# Mutating a minibinder against a Streptomyces ricin B lectin domain

The starting design is a 75-residue minibinder aimed at a ricin B lectin domain-containing protein from Streptomyces. All the complexes here are models, and every binding outcome is predicted from them rather than measured.

Target: MATTGLLVLAMGNPASAATMEYNTASSDNSSVNSYYCAYAKNGAGWTLARGCFQPSGDIVFAKDNSADGWPVYTLWQNELKDSNGNWGLYRNGKCSWSGNAPSQGSCNKDMYEYSSKNAHGGVGSRVRVKSCVADLGDDTCSSWSTWILNA

Starting design: QRLLRERAFREFVRRLREAGFEVDEAVIREANEEYRDSPAKFWRAVVQKVNGGEAVSQEEKFEIFALVKEAYKSN

This is the structural model for those sequences.
């Protein structure tokens, strides 16, 4: 008997994790509105790194503020709203930057606009970011930012 | 942190060369001694000194970073 039912199940919703998109950033010292950013800080409250998503141009930024020689990266997640109004993960990635502090890099992406019909069947696109410092041990990361509407 | 011991150091140099970097071992050994208390500075020194000091790409910097992590992990 054919496995038609298994084929239908295989075409169901994607698994919980999208394949991670890895990018190394290019130098980009453009200003970014702090509203769109997350900050990785040390125990004394000093900013080590900043990660941002700029809706205009779909740009992920990774800034080394004072990561003490360690490289930095920005994790990002993109969710799309389906036809029932539910948000679901569509893409995620890591934008990595190494330069002399202070310095910033960016990774250009191409993501659904908030107002456009999208691959999940609805209208709505949002991104959140997390800023991290890589080292030999556990990485130092921010919390996730608030969700940023890709408008 | 700590000095890369001879076994880990030799393997690190070997893996750098395998990855296609030109390595002056004496220069890298000096960096290992100088930055024995700062793996971040050691990593940055290696980046500056491979390929006769010619600039490396961001991708190459992260390749070197991964090799440095493995060297200290196996140290």
């Amino acid at each position: 008997m054919a496995t038609t039912g298994l084929l239908v199940l295989a075409m169901g919703n994607p698994a919980s994790a999208a394949t991670m998109e890895y990018n190394t950033a290019s130098s980009d010292n453009s200003s970014v509105n702090s509203y769109y950013c997350a900050y990785a800080k040390n125990g004394a409250g000093w900013t080590l790194a900043r990660g941002c998503f700029q809706p205009s141009g779909d740009i992920v930024f990774a800034k080394d503020n004072s990561a003490d020689g360690w490289p930095v990266y920005t994790l990002w997640q993109n969710e799309l709203k389906d036809s029932n109004g539910n948000w679901g993960l569509y893409r995620n990635g890591k934008c990595s930057w190494s330069g002399n502090a202070p310095s910033q890099g960016s990774c250009n992406k191409d993501m659904y606009e908030y107002s456009s019909k999208n691959a999940h069947g609805g209208v709505g696109s949002r991104v959140r970011v997390k800023s991290c410092v890589a080292d030999l041990g556990d990485d130092t990361c921010s919390s996730w930012s608030t969700w940023i509407l890709n408008a | 942190q700590r000095l890369l011991r001879e076994r880990a150091f030799r393997e690190f140099v070997r893996r750098l060369r395998e990855a296609g970097f030109e390595v002056d071992e004496a220069v890298i050994r000096e960096a290992n001694e100088e930055y024995r208390d700062s793996p971040a500075k050691f990593w940055r020194a290696v980046v500056q000194k491979v390929n006769g000091g010619e600039a490396v790409s961001q991708e190459e910097k992260f390749e070197i970073f991964a090799l440095v992590k493995e060297a200290y992990k196996s140290n």

The binder's third helix sets Pro39, Ala40, Trp43 and Arg44 against the target loop containing Gly69, Trp70 and Pro71. Its fourth helix runs from target Thr24 and Ser96–Ser98 across to Ala134–Leu136. Each mutant is made from, and compared with, the running best.

## Ala40Lys

Q: With Ala40Lys, is binding tightened or loosened?

A: Greatly loosened, the prediction suggests. Ala40 nestles against target Gly69 and Trp70, whereas the mutant cannot be placed reliably. A long, charged side chain probably does not fit there. Alanine stays.

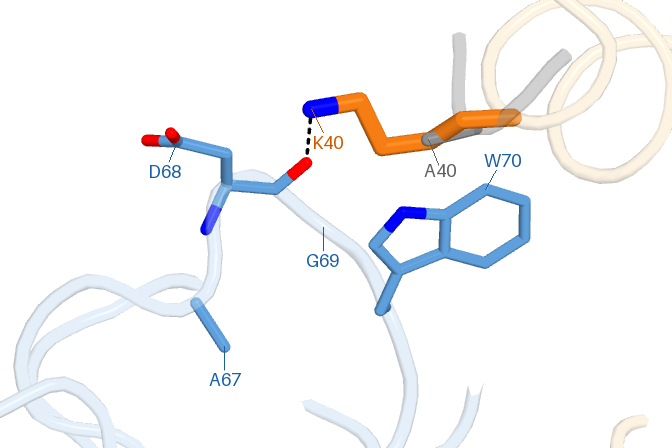
Ala40Lys near target Gly69 and Trp70, with the old side chain gray, the new one orange and target residues blue. In every panel, a dashed line is a polar contact in that particular model; the text follows the consensus of the predictions, so the two can differ.

## Arg44Tyr

Q: Would Arg44Tyr be considered an affinity-maturing change?

A: No, it erodes predicted affinity. Arg44 hydrogen-bonds to the backbone of target Gly69 and Gly99, while tyrosine only grazes target Ser98 and Asn100. A rigid ring apparently cannot replace arginine's flexible reach and multiple donors. Arginine stays.

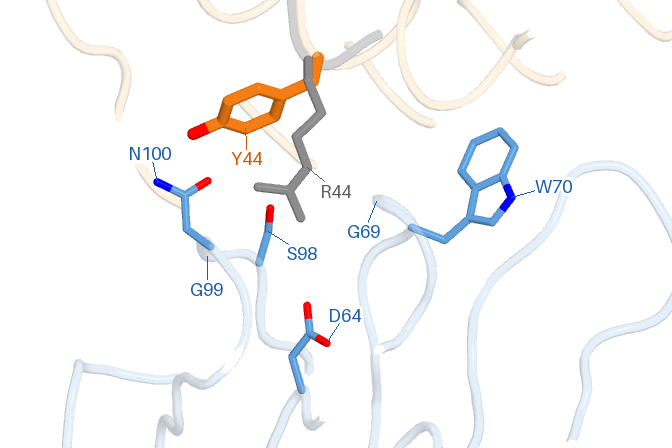
Arg44Tyr beside target Gly69, Ser98, Gly99 and Asn100.

## Ser38Asp

Q: Is complex formation favoured or disfavoured by Ser38Asp?

A: Favoured, in the model. Neither side chain at this loop position holds a target contact, though binder Lys69 gains a hydrogen bond to the backbone of target Asp135. Aspartate may act indirectly by capping the third helix. This mutant becomes the running best.

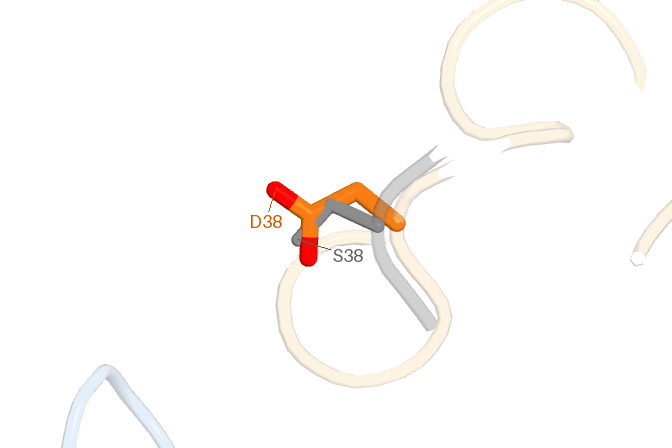
Ser38Asp, with no target residue near enough to draw.

## Gln58Leu and Lys61Glu

Q: True or false: Gln58Leu with Lys61Glu strengthens binding.

A: False; predicted binding gets much weaker. Both original residues, in the fourth helix, hydrogen-bond to the backbone of target Ser98. Leu58 cannot, and lies against target Thr24, Ala25 and Trp97. Glu61 still bonds to Ser98, but no longer to its backbone. Losing those backbone bonds may be the cost, though neither mutation can be blamed separately. Both are dropped.

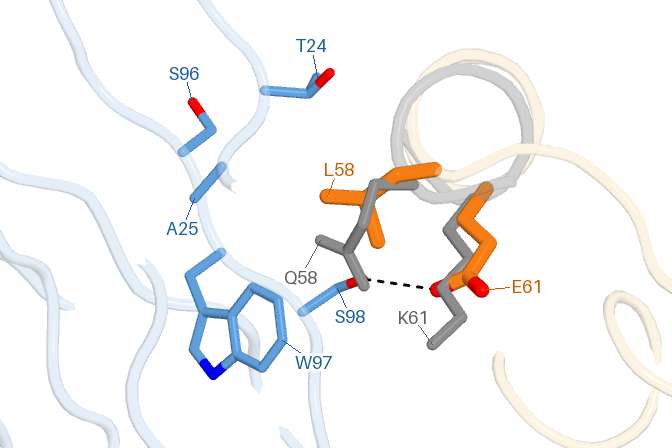
Gln58Leu and Lys61Glu near target Thr24, Trp97 and Ser98.

## Ala40Gly

Q: Does Ala40Gly tighten or loosen binding?

A: It loosens modelled binding sharply. Alanine's methyl group meets target Gly69 and Trp70, while glycine just brushes Trp70. Nothing here replaces the lost packing, and glycine may also destabilise the helix. Alanine stays.

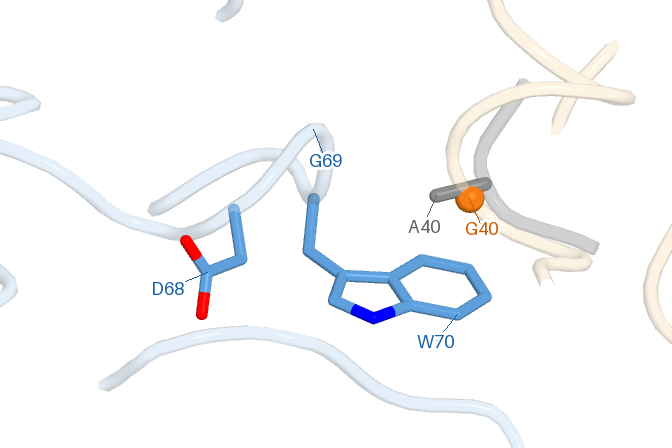
Ala40Gly beside target Asp68, Gly69 and Trp70.

## Glu59Arg and Lys61Leu

Q: Do Glu59Arg and Lys61Leu together mature affinity?

A: No, computed affinity falls steeply. Glu59 hydrogen-bonds to target Thr24 and Lys61 to the target Ser98 backbone, but the mutant finds no dependable binding position. Reversing one charge and removing the other plausibly disrupts both links, though their shares are unknown. Neither mutation is kept.

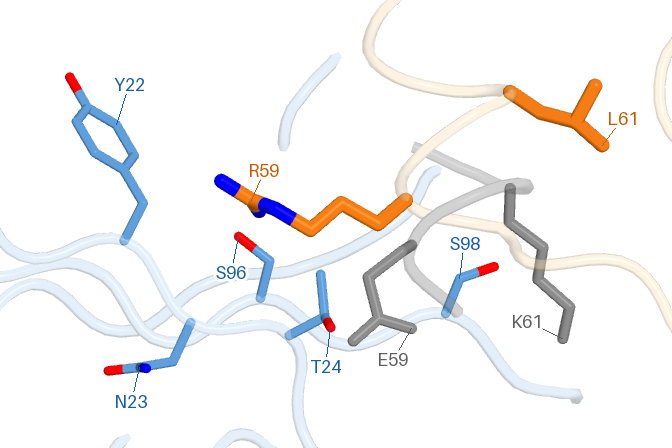
Glu59Arg and Lys61Leu, laid onto the earlier design's pose, near target Thr24 and Ser98.

## Ser38Asp background: Gln58Glu and Phe65Ala

Q: Is the complex favoured or disfavoured by Gln58Glu with Phe65Ala?

A: Strongly disfavoured, as predicted, with no trustworthy placement of the binder. Gln58 ordinarily sits against target Trp97 and Ser98, while Phe65 covers target Trp70, Pro71, Ala134 and Asp135. Added charge, a cavity left by the ring, or both could be responsible. The pair is discarded.

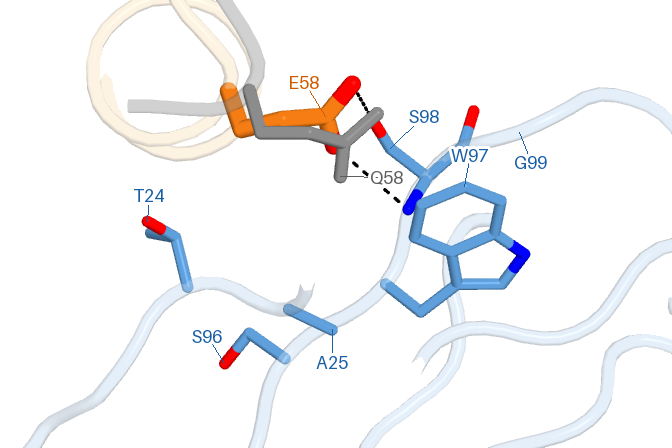
Gln58Glu near target Thr24, Trp97 and Ser98.

## Trp43Tyr

Q: True or false: Trp43Tyr strengthens binding.

A: True, predicted binding improves. Tyrosine preserves tryptophan's packing against target Trp70 and Pro71 and adds a hydrogen bond to target Ser98. Binder Arg44 also bonds to Ser98, giving up its backbone bonds, and binder Lys69 loses its bond to target Asp135. A ring with a polar tip seems to suit this boundary between greasy and polar surface. This becomes the running best.

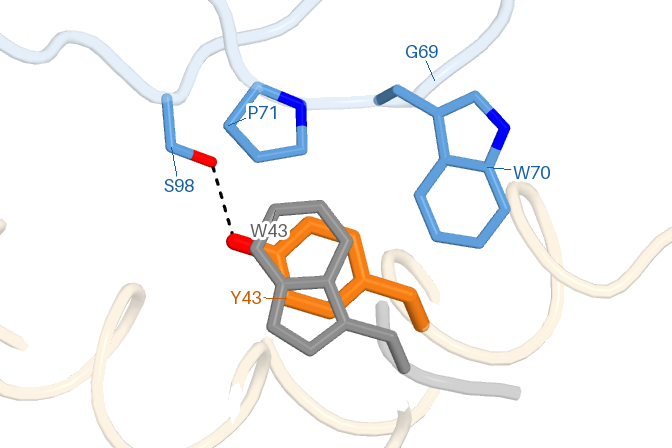
Trp43Tyr beside target Trp70, Pro71 and Ser98.

## Val47Ile and Gln48Glu

Q: With Val47Ile and Gln48Glu, is binding tightened or loosened?

A: Tightened, by the look of the model. In the third helix, Ile47 just reaches target Ser98, where valine had no lasting contact, while Glu48 loses glutamine's faint touch on target Asn100. Binder Arg44 regains its bond to the target Gly69 backbone. These small shifts do not reveal which mutation helps. Both are carried forward.

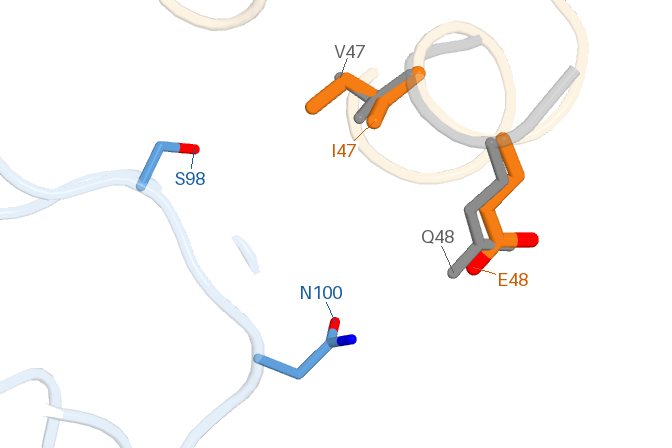
Val47Ile and Gln48Glu near target Ser98 and Asn100.

## Phe65Pro

Q: Would Phe65Pro count as affinity-maturing?

A: No, it severely erodes expected affinity, leaving no credible bound arrangement. Proline removes the ring lying over target Trp70, Pro71, Ala134 and Asp135, and it may also kink the fourth helix. Phenylalanine stays.

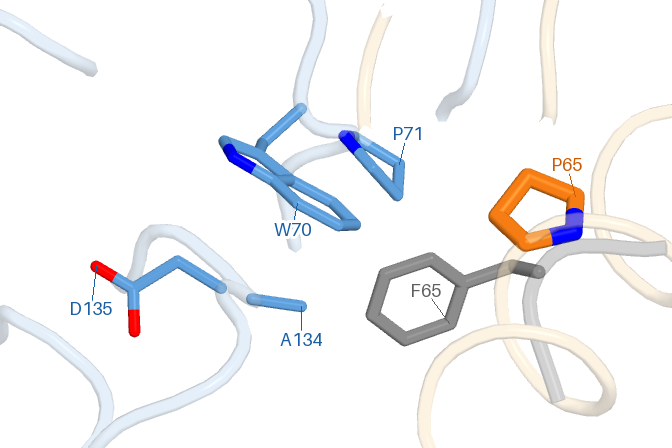
Phe65Pro near target Trp70, Pro71, Ala134 and Asp135.

## Arg5Ser

Q: Is complex formation favoured or disfavoured by Arg5Ser?

A: Neither; predicted formation is essentially unaffected. Position 5 lies in a binder loop, where neither residue engages the target. The running best is unchanged.

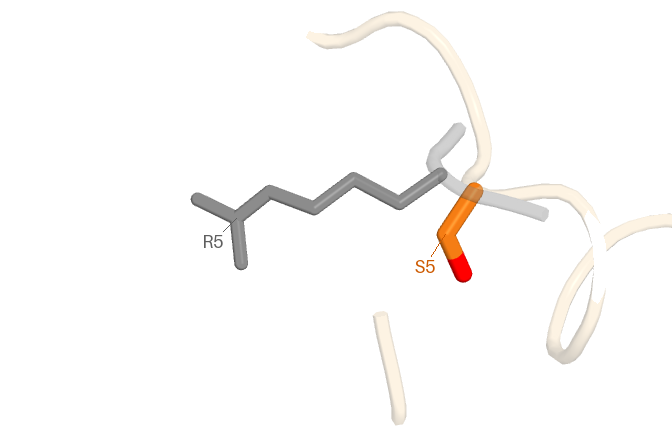
Arg5Ser, with no target residue close enough to show.

## Phe62Leu and Phe65Ile

Q: True or false: Phe62Leu with Phe65Ile strengthens binding.

A: False; computed binding is far weaker, and the binder's placement becomes uncertain. Phe62 spans target Pro71 and Ser96–Ser98, next to the patch Phe65 covers. Both replacements are hydrophobic, so the broad, flat shape of one or both rings probably matters. The phenylalanines stay.

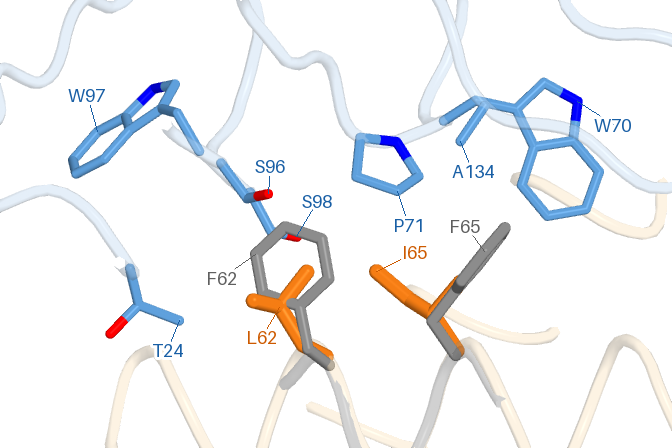
Phe62Leu and Phe65Ile, laid onto the earlier design's pose, near target Trp70, Pro71 and Trp97.

## Arg5Ser, Ala40Gly and Lys41Tyr

Q: Do Arg5Ser, Ala40Gly and Lys41Tyr together tighten or loosen binding?

A: They tighten it, according to the prediction. Ser5 remains out of contact and Gly40 only skims the target loop, but Tyr41 rests against target Asp68 and Gly69, which lysine did not hold. Binder Arg44 recovers its bond to the target Gly99 backbone and binder Val68 meets target Trp70, while some packing at target Asp135 and Leu136 is lost.

Alone, Arg5Ser was neutral and Ala40Gly harmful, so tyrosine may be compensating, perhaps with glycine letting it approach. However, Lys41Tyr is not tested alone, and the background has changed since Ala40Gly was. This mutant becomes the running best.

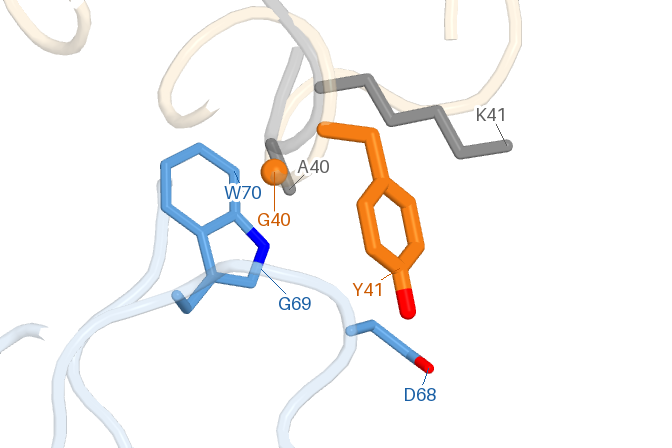
Ala40Gly and Lys41Tyr beside target Asp68, Gly69 and Trp70.

## Gly40Asn

Q: Is Gly40Asn an affinity-maturing change?

A: No, modelled affinity drops sharply. Asparagine makes firmer contact than glycine, hydrogen-bonding to the target Asp68 backbone and touching target Trp70. Yet binder Tyr41 loses its hold on target Asp68 and Gly69, and binder Arg44 its bond to the target Gly99 backbone. The added bulk probably pries these neighbours away. Glycine stays.

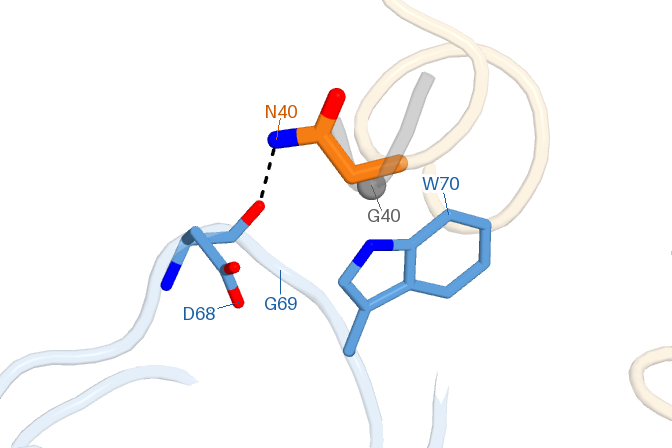
Gly40Asn beside target Asp68, Gly69 and Trp70.

## Gln58Glu

Q: Is complex formation favoured or disfavoured by Gln58Glu alone?

A: Heavily disfavoured, in the computation. Glutamate retains glutamine's contacts with target Trp97 and Ser98, including the backbone hydrogen bond, and adds target Thr24. Elsewhere, binder Arg44 leaves target Gly99 and binder Val68 leaves target Trp70. The local contacts do not explain the loss, but partly burying a charge might. Since the Leu58 mutant also fared badly, a neutral, polar side chain seems preferred. Glutamine stays.

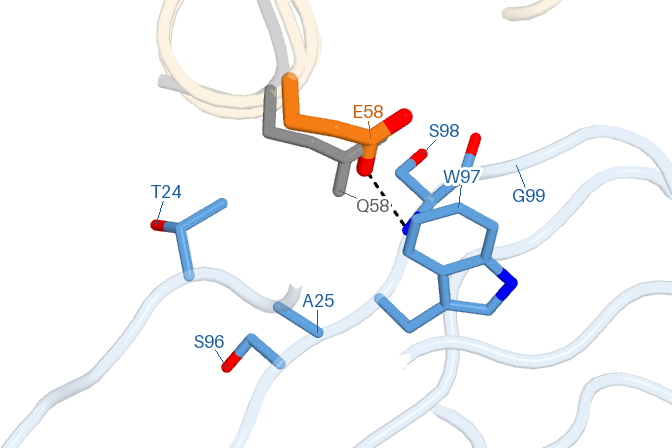
Gln58Glu near target Thr24, Trp97, Ser98 and Gly99.

## Gly40Gln

Q: True or false: Gly40Gln strengthens binding.

A: False; predicted binding gets much weaker. Where glycine makes only light contact, glutamine presses against target Asp68–Trp70 and hydrogen-bonds to Asp68. Binder Tyr41 loses target Gly69, and binder Val68 loses target Trp70. As with lysine and asparagine, crowding is the likely problem, and a new hydrogen bond does not make up for it. Glycine stays.

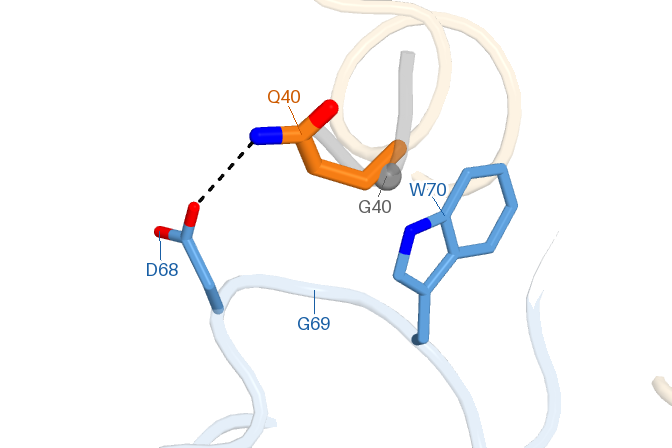
Gly40Gln beside target Asp68, Gly69 and Trp70.

## The resulting design

The overall best carries Arg5Ser, Ser38Asp, Ala40Gly, Lys41Tyr, Trp43Tyr, Val47Ile and Gln48Glu. It is predicted to bind far better than the start, with a confidently modelled interface.

Final design: QRLLSERAFREFVRRLREAGFEVDEAVIREANEEYRDDPGYFYRAVIEKVNGGEAVSQEEKFEIFALVKEAYKSN

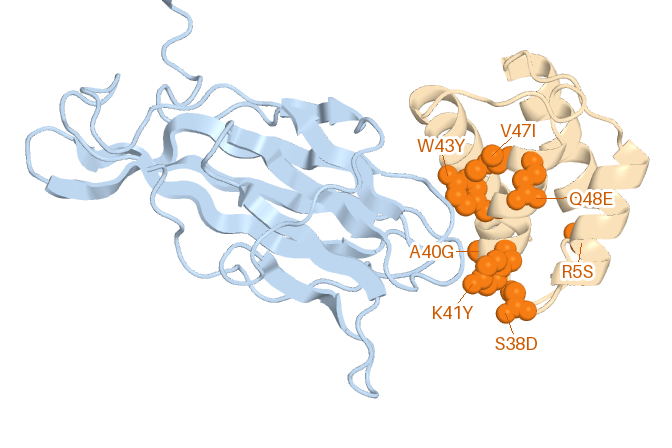
The whole final complex, with the target pale blue, the binder pale orange and side chains that differ from the start as orange spheres.

## What this target wants

The predictions favour an aromatic centre, with binder Phe62, Phe65 and Tyr43 gathered around target Trp70, Pro71 and Trp97. Binder Pro39, Val68 and Tyr72 extend this packing along target Trp70 and Leu136.

Beside it, they favour hydrogen-bonding partners for target Ser98 and its neighbours: tyrosine at binder position 43, arginine at 44 and neutral glutamine at 58. Binder Glu59 and Lys61 also look worth retaining, although they were changed only in pairs.

Binder position 40 should stay small: alanine, or glycine when accompanied by Tyr41. Asp38 and the Ile47–Glu48 pair help in the models despite little direct contact.

The predictions argue against bulk at 40, tyrosine at 44, negative charge at 58 and giving up the rings at 62 and 65. An extra contact is no gain if it displaces those around it.